# Side-chain recognition between a minibinder and a RidA family protein

The target was a RidA family protein from Actinomycetes.

Target sequence: MRRVIRVEQGPQYDDSYPLSQGIETENFVFANGMAFDNETRTRMAEAESIADETRIVLESLSAVLADAGCTIEDVVKTTVYLSEREYYDEMNSVYTQYWKPGEFPTRATVYVGIGSQCRVEIDAIAVKRGRS

Starting minibinder: MRIIYDNNNPKIGSRVIMVLVPAEPGDSIEAIVADVLREVGITDFDLEMLEPKSKKSAPPRAKAIDKGKGDRKVDVSVWRLSNGSLLVIVIAEN

Folding the sequences together gives this model.
């Protein structure tokens, strides 16, 4: 099975955008988080600092996961995209709050241009664990 | 309501708690946030609901001061799921 996940807040990818907030499959959930404002088509005003932006991104991912019956604990892989190397420590200060020590997913951190003046974007893959 | 995640580690700079709340259209978001704070053990607090600047994209958000633990700062966001339930995310400074 394959279900597009649309939570009410966060990036609202209407039909004008060729992408989804999240996809639920039988065994996995795929989620993308950006602090994107659909009305201005730029970064949310609430994402003032890198810490604020990272928090919004991780909250958005958590909502997508919860829509599929998962939590951040079910995430086995993230990819963190940063627009500048200087953002690493501040991003990481928020990111590390979401998992218990010893339970972090695998992670790549990639420095790359990000659309819409966003500075932090995170992909996540979660495994659905509720079987039997 | 049900706590679905709690990082519950005093060595981390903040406690992150996620609470799933059944909700009906028209329920007060402020009242739900207050109930969630009590559910997670924050019972003496000042609460301020914030007006979103990114009106449709940003979740409802609140700030609380936990008077029971030295006026520590608490941030709350509320995310509505596709089935109408709310995910309430509480981040409390340690």
């Amino acid at each position: 099975m394959r279900r597009v996940i649309r939570v009410e807040q966060g990036p609202q990818y209407d039909d004008s955008y060729p992408l989804s907030q999240g996809i639920e499959t039988e065994n996995f959930v795929f989620a993308n988080g950006m602090a994107f404002d659909n009305e201005t088509r730029t970064r949310m005003a609430e994402a003032e600092s890198i810490a604020d932006e990272t928090r919004i991104v991780l909250e958005s991912l958590s909502a997508v996961l919860a829509d599929a019956g998962c939590t951040i604990e079910d995430v086995v892989k993230t990819t963190v995209y940063l627009s500048e190397r200087e953002y690493y420590d501040e991003m990481n200060s928020v990111y590390t709050q979401y998992w218990k020590p010893g339970e972090f997913p695998t992670r790549a951190t990639v420095y790359v241009g990000i659309g819409s003046q966003c500075r932090v974007e995170i992909d996540a893959i979660a495994v659905k664990r509720g079987r039997s | 309501m049900r706590i679905i995640y709690d990082n519950n580690n005093p060595k981390i700079g903040s406690r992150v708690i996620m609470v799933l709340v059944p909700a009906e259209p028209g329920d007060s978001i402020e009242a739900i946030v207050a109930d969630v704070l009590r559910e997670v053990g924050i019972t003496d607090f000042d609460l301020e609901m914030l007006e979103p600047k990114s009106k449709k994209s940003a979740p409802p958000r609140a700030k609380a001061i936990d008077k029971g633990k030295g006026d520590r700062k608490v941030d709350v966001s509320v995310w509505r799921l596709s089935n109408g339930s709310l995910l309430v995310i509480v981040i409390a400074e340690n």

Nothing was measured in the laboratory: all structures and effects on binding are a model's predictions.

## 1. Ala58Ser

The binder's loop residue Ala58, which only grazed target Gln9, Met44 and Glu46, became serine. The edit was predicted to weaken binding and was dropped. Ser58 formed a hydrogen bond to Glu46 and binder Tyr5 gained one to the backbone of target Trp99, but binder Leu87 lost its packing against target Ala66. The new bonds may not have repaid that loss and the cost of stripping water from a hydroxyl.

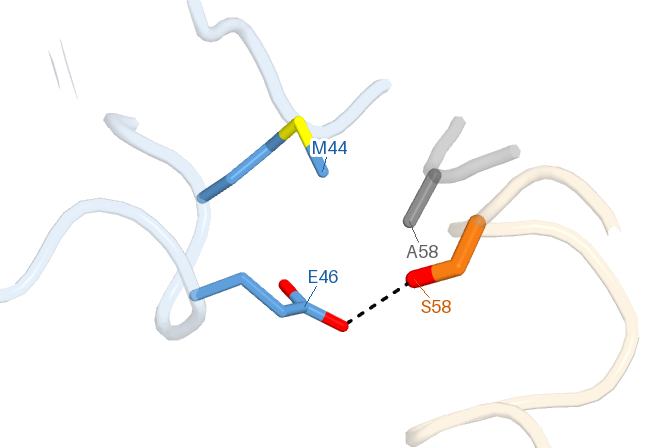
Ala58Ser beside target Met44 and Glu46, with the old side chain gray, the new one orange and target residues blue. Each close-up shows one of several predicted models, with close polar atoms joined by dashes; the text follows the consensus of the predictions, so the two can differ.

## 2. Ser54Ala

In the same loop, alanine replaced Ser54, which had hydrogen-bonded to target Asp37. Predicted binding was greatly reduced, and serine stayed. Ala54 made only faint contact with target Asp37, Ala45 and Glu46. Since the edit removed just the hydroxyl, its bond to the carboxylate was probably an important anchor for the loop.

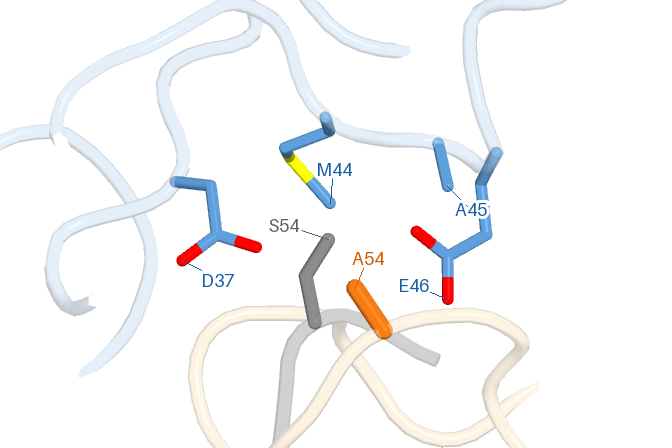
Ser54Ala with target Asp37, Met44, Ala45 and Glu46.

## 3. Ser14Gly

Ser14, in the binder's second strand, hydrogen-bonded to target Gln97 and was changed to glycine. The modelled interface improved, making this the best design so far. Gly14 had no lasting contact with the target, and binder Arg80 lost its backbone hydrogen bond, packing and salt bridge with target Glu8. These contact changes do not explain the gain.

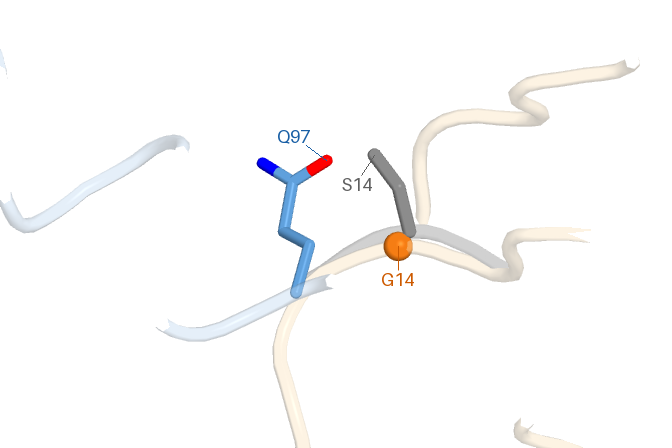
Ser14Gly next to target Gln97.

## 4. Tyr5Gly/Gly13Pro

Tyr5, in the binder's first strand, became glycine, and loop residue Gly13 became proline. The tyrosine had rested against target Thr71, Ile72 and Glu73 and hydrogen-bonded to the backbone of target Tyr98, while Gly13 had brushed target Gln97. The pair scored below the best design so far and was discarded. Neither new residue held a steady contact, although binder Ser54 gained a bond to the backbone of target Ala45. Losing the aromatic side chain was the likelier cause, but the edits were not separated.

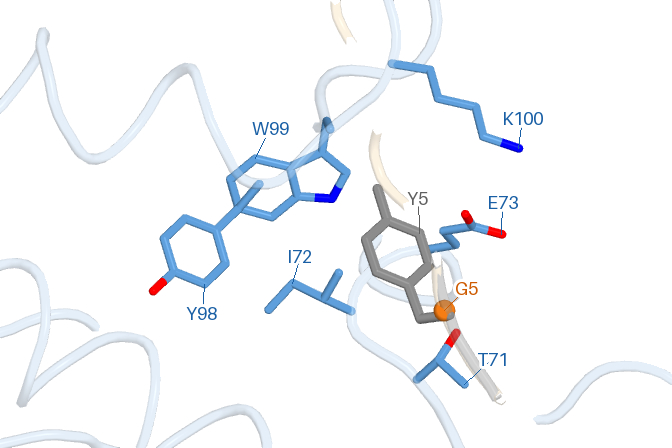
Tyr5Gly with target Thr71, Ile72, Glu73 and Tyr98.

## 5. Lys53Leu/Arg61His

Leucine replaced the binder's loop residue Lys53, and histidine replaced Arg61 in its fourth strand. Lys53 had lain against target Ala45 and Glu46, bonded to Glu46 through its own backbone and formed a salt bridge with target Glu48. Arg61 had formed another with target Glu59. Together the edits were predicted to weaken binding, and neither was kept. Leu53 lost steady contact, His61 hydrogen-bonded to target Arg55, and binder Ile12 left target Pro101. Removing positive charges opposite acidic residues plausibly hurt, though each edit's share is unknown.

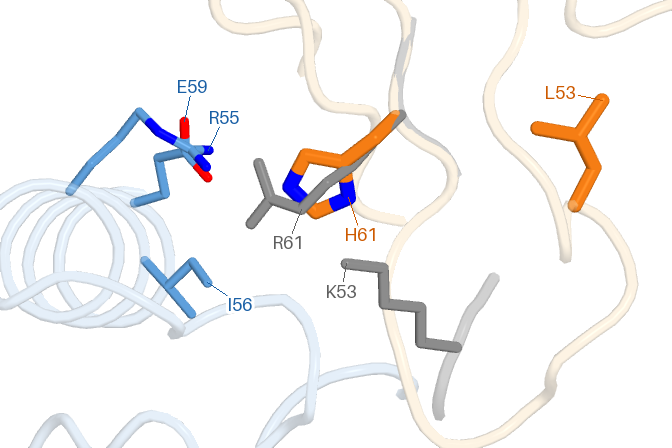
Lys53Leu/Arg61His with target Arg55, Ile56 and Glu59, the old binder superimposed on the new pose.

## 6. Ala58Met/Leu81Ala

The binder's lightly engaged Ala58 became methionine, while Leu81, a fifth-strand residue covering Ala63 and Ala66 on a target helix, became alanine. The modelled interface deteriorated, so both edits were dropped. Met58 nestled against target Met44, Glu46 and Ile56, and binder Ser54 gained contacts nearby. Ala81, however, only grazed target Asp67, and binder Ile12 again left target Pro101. The lost hydrophobic packing on the helix may have outweighed the loop's gains.

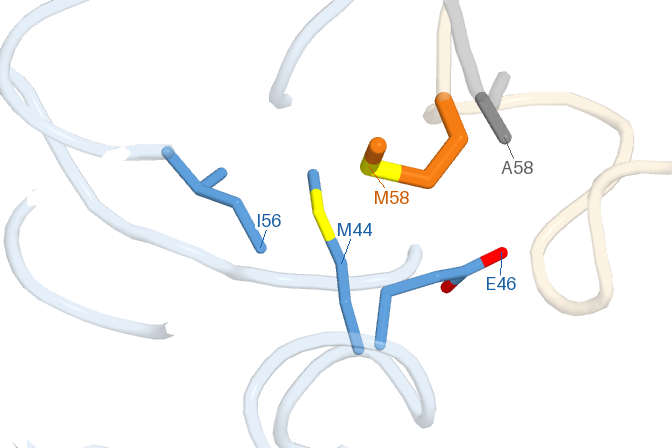
Ala58Met among target Met44, Glu46 and Ile56.

## 7. Leu81Trp

Binder Leu81, still against target Ala63 and Ala66, was next changed to tryptophan. This variant scored far below the best design so far and was set aside. Trp81 kept the alanine contacts, reached target Val7, and touched and hydrogen-bonded to target Asp67. Its binder neighbours Trp79 and Arg80 also gained contacts, but Ser82 lost its backbone and side-chain hydrogen bonds to Asp67. The bulky ring probably disrupted a polar anchor worth more than the added packing.

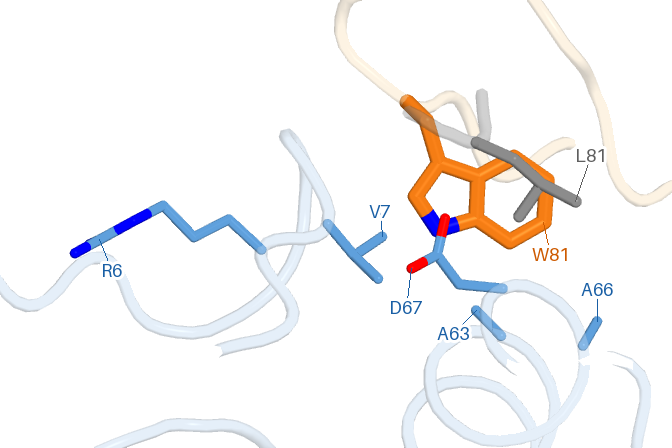
Leu81Trp with target Arg6, Val7, Ala63, Ala66 and Asp67.

## 8. Leu81Phe

Phenylalanine then took the place of the same leucine over target Ala63 and Ala66. Predicted binding was sharply reduced, and leucine remained. Phe81 leaned on target Ala66 and Asp67, and binder Ser82 again lost its bonds to Asp67. The same loss with two different rings suggests that an aromatic group here cannot fit without disturbing its neighbour.

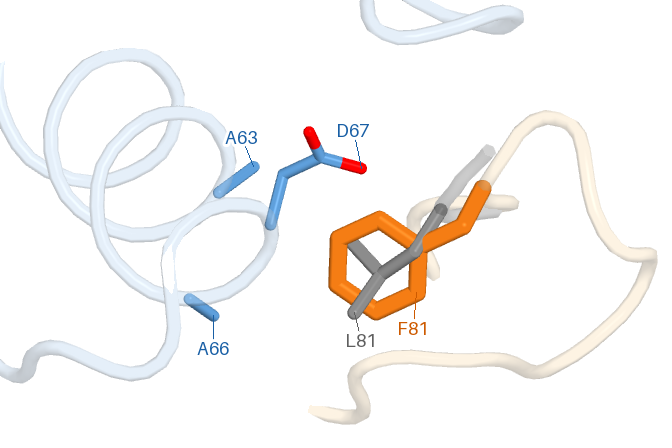
Leu81Phe with target Ala63, Ala66 and Asp67.

## 9. Ile4Leu

Ile4, in the binder's first strand, rested on target Thr71 and was exchanged for its isomer leucine. Predicted binding was essentially unchanged, and the edit was not adopted. Leu4 only skimmed target Ala66 and Thr71, suggesting that close packing here contributed little.

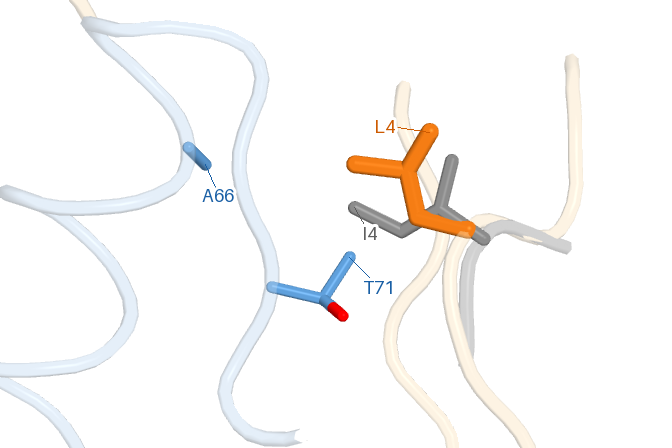
Ile4Leu near target Ala66 and Thr71.

## 10. Gly13Pro/Val16Ile

Proline replaced binder Gly13, which lightly touched target Gln97, and isoleucine replaced second-strand Val16, which lay against target Gln97 and Tyr98. The pair was predicted to strengthen binding and was carried forward alongside Ser14Gly.

Both positions kept their partners. Elsewhere, binder Lys11 and Pro60 gained packing against target Pro101 and Gln9 respectively, and binder Arg80 recovered its backbone bond with target Glu8. Binder Tyr5 and Met18 drew away from target Thr71 and Ile72 respectively. Isoleucine may have filled the space better, or proline may have stiffened the loop; neither can be credited alone. Proline's acceptance here also pointed to Tyr5Gly as the liability in trial 4.

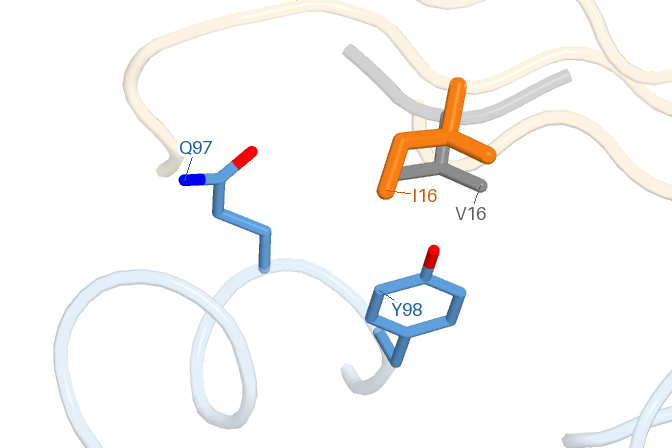
Val16Ile against target Gln97 and Tyr98.

## 11. Lys56Leu

The binder's loop residue Lys56, which lay against target Glu39 without forming a salt bridge, became leucine. The result scored above the best design so far and took its place. Leu56 still rested on Glu39, while binder Ser54 gained packing against target Asp37 and Met44 and a hydrogen bond to the backbone of target Ala45. Leucine may have suited the glutamate's nonpolar stem and helped seat the loop more closely.

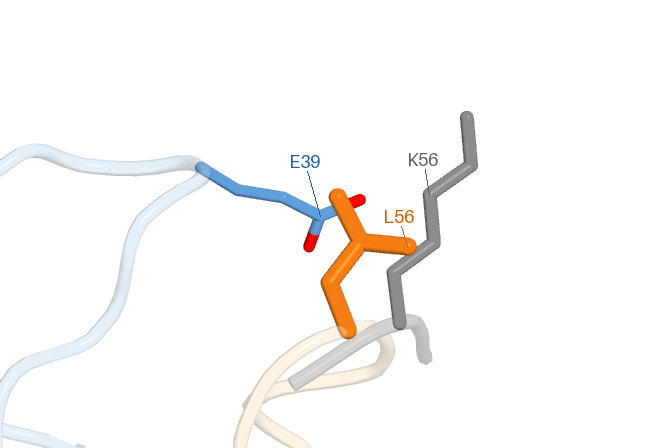
Lys56Leu beside target Glu39.

## 12. Leu56Lys/Ile65Thr

Binder Leu56, resting on target Glu39, reverted to lysine, and fourth-strand Ile65, which had no persistent target contact, became threonine. The modelled interface deteriorated, and neither edit was retained. Lys56 scarcely reached Glu39, binder Ser54 lost its packing against target Asp37 and Met44, and binder Ser57 lost a backbone bond with target Gly10. This agreed with leucine helping to seat the loop, although threonine may also have had a cost.

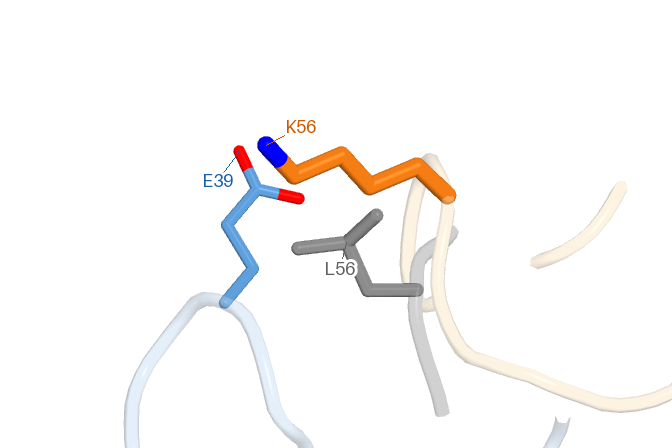
Leu56Lys beside target Glu39.

## 13. Asn9Glu/Ile91Leu

Binder Asn9, in a loop brushing target Lys100 and Pro101, became glutamate, and sixth-strand Ile91, against target Arg55, became leucine. The variant scored about level with the best design so far and did not replace it. Glu9 settled against Pro101, and Leu91 maintained the Arg55 contact. Both positions seemed tolerant of these edits, unless opposing effects cancelled.

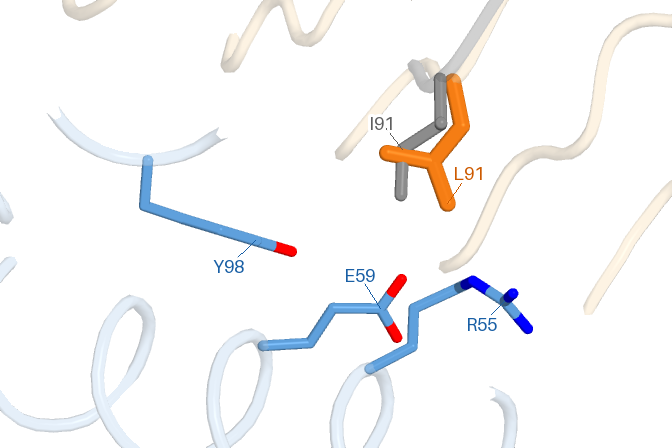
Ile91Leu with target Arg55, Glu59 and Tyr98.

## 14. Trp79His

Histidine replaced Trp79 in the binder's fifth strand, whose indole had spanned target loop residues Val7 and Gln9 and helix residues Glu59, Ser60 and Ala63. Predicted binding was reduced, so tryptophan stayed. His79 packed against only Glu59 and Ala63. The smaller, more polar ring apparently could not bridge the helix and the loop.

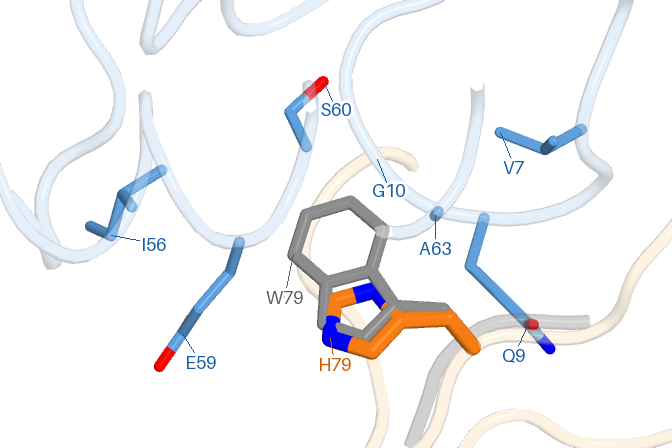
Trp79His with target Val7, Gln9, Glu59, Ser60 and Ala63.

## 15. Asn7His

Binder Asn7, a loop residue hydrogen-bonded to the backbone of target Gln97, became histidine. The edit was predicted to weaken binding greatly and was rejected. His7 preserved that bond and added packing against target Trp99 and Lys100. However, binder Lys11 and Ile12 parted from target Pro101 and Lys100 respectively. Farther away, binder Ser57 and Pro59 gained contacts while Ser54 lost packing against target Asp37. The ring may have displaced its loop neighbours, but these mixed changes do not readily explain so large a penalty.

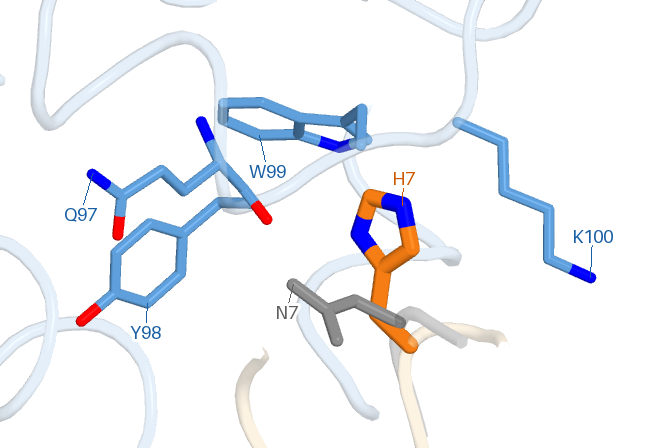
Asn7His with target Gln97, Tyr98, Trp99 and Lys100.

## 16. Lys53Tyr/Lys55His

The binder's loop residues Lys53 and Lys55 became tyrosine and histidine. Lys53 had rested on target Ala45 and bonded through its backbone to target Glu46, while Lys55 had just grazed target Glu39. The modelled interface deteriorated severely, and both lysines were kept. Tyr53 made only slight contact with Glu46, as did His55 with Glu39. Binder Ser57 engaged target Asp37, but binder Ser54 lost packing against Asp37 and target Met44, and binder Lys11 left target Pro101. A poorly seated loop and less positive charge near an acidic surface were plausible causes, with neither edit tested alone.

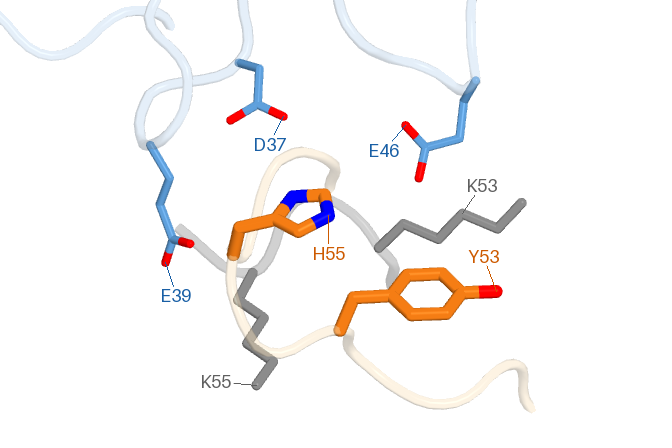
Lys53Tyr/Lys55His with target Asp37, Glu39 and Glu46, the old binder superimposed on the new pose.

## 17. Lys53Arg

Binder Lys53, with its contact to target Ala45 and its backbone bond to target Glu46, was changed to arginine. The variant scored below the best design so far and was dropped. Arg53 still touched Ala45 but lost the Glu46 bond, and binder Ser57 lost hydrogen bonds to the backbones of target Gly10 and Phe36. Positive charge alone therefore seemed insufficient. Every replacement at position 53 lost the Glu46 bond, suggesting that lysine's slim, flexible shape helped the loop sit correctly.

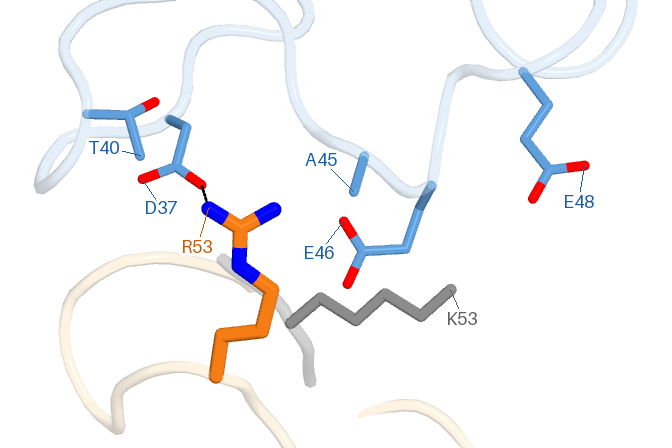
Lys53Arg with target Asp37, Thr40, Ala45, Glu46 and Glu48.

## The resulting design

The best design overall came from trial 11 and carried Gly13Pro/Ser14Gly/Val16Ile/Lys56Leu. It scored far above the starting design, and its interface was predicted with confidence.

Final sequence: MRIIYDNNNPKIPGRIIMVLVPAEPGDSIEAIVADVLREVGITDFDLEMLEPKSKLSAPPRAKAIDKGKGDRKVDVSVWRLSNGSLLVIVIAEN

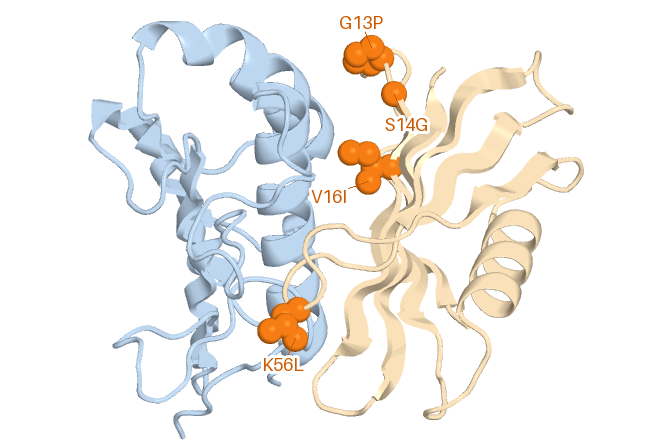
The final complex, with the target pale blue, the binder pale orange and side chains that differ from the start as orange spheres.

## What the predictions favor

Along the target helix from Arg55 to Asp67, the predictions favor hydrophobic side chains of matched size, flanked by polar anchors. Binder position 79 prefers broad tryptophan to histidine. Position 81 prefers leucine, which covers target Ala63 and Ala66 while leaving binder Ser82 bonded to target Asp67. Binder Arg61 supplies a salt bridge to target Glu59, though its contribution was never isolated.

Against the target's acidic loop from Asp37 to Glu48, they favor lysine at binder position 53, a serine hydroxyl at 54 and leucine over lysine at 56. Near target Gln97 and Tyr98, they favor asparagine at binder position 7 and glycine at 14. Paired edits also support aromatic Tyr5, and Pro13 together with Ile16. Binder positions 4 and 91 appear to accept either isoleucine or leucine.

The changes to avoid most are aromatic rings at binder position 81, histidine at 7, loss of the hydroxyl at 54 and the Lys53Tyr/Lys55His pair. Added contacts often came at a neighbour's expense, and the predictions generally favor side chains that fit while leaving the surrounding hydrogen bonds and packing in place.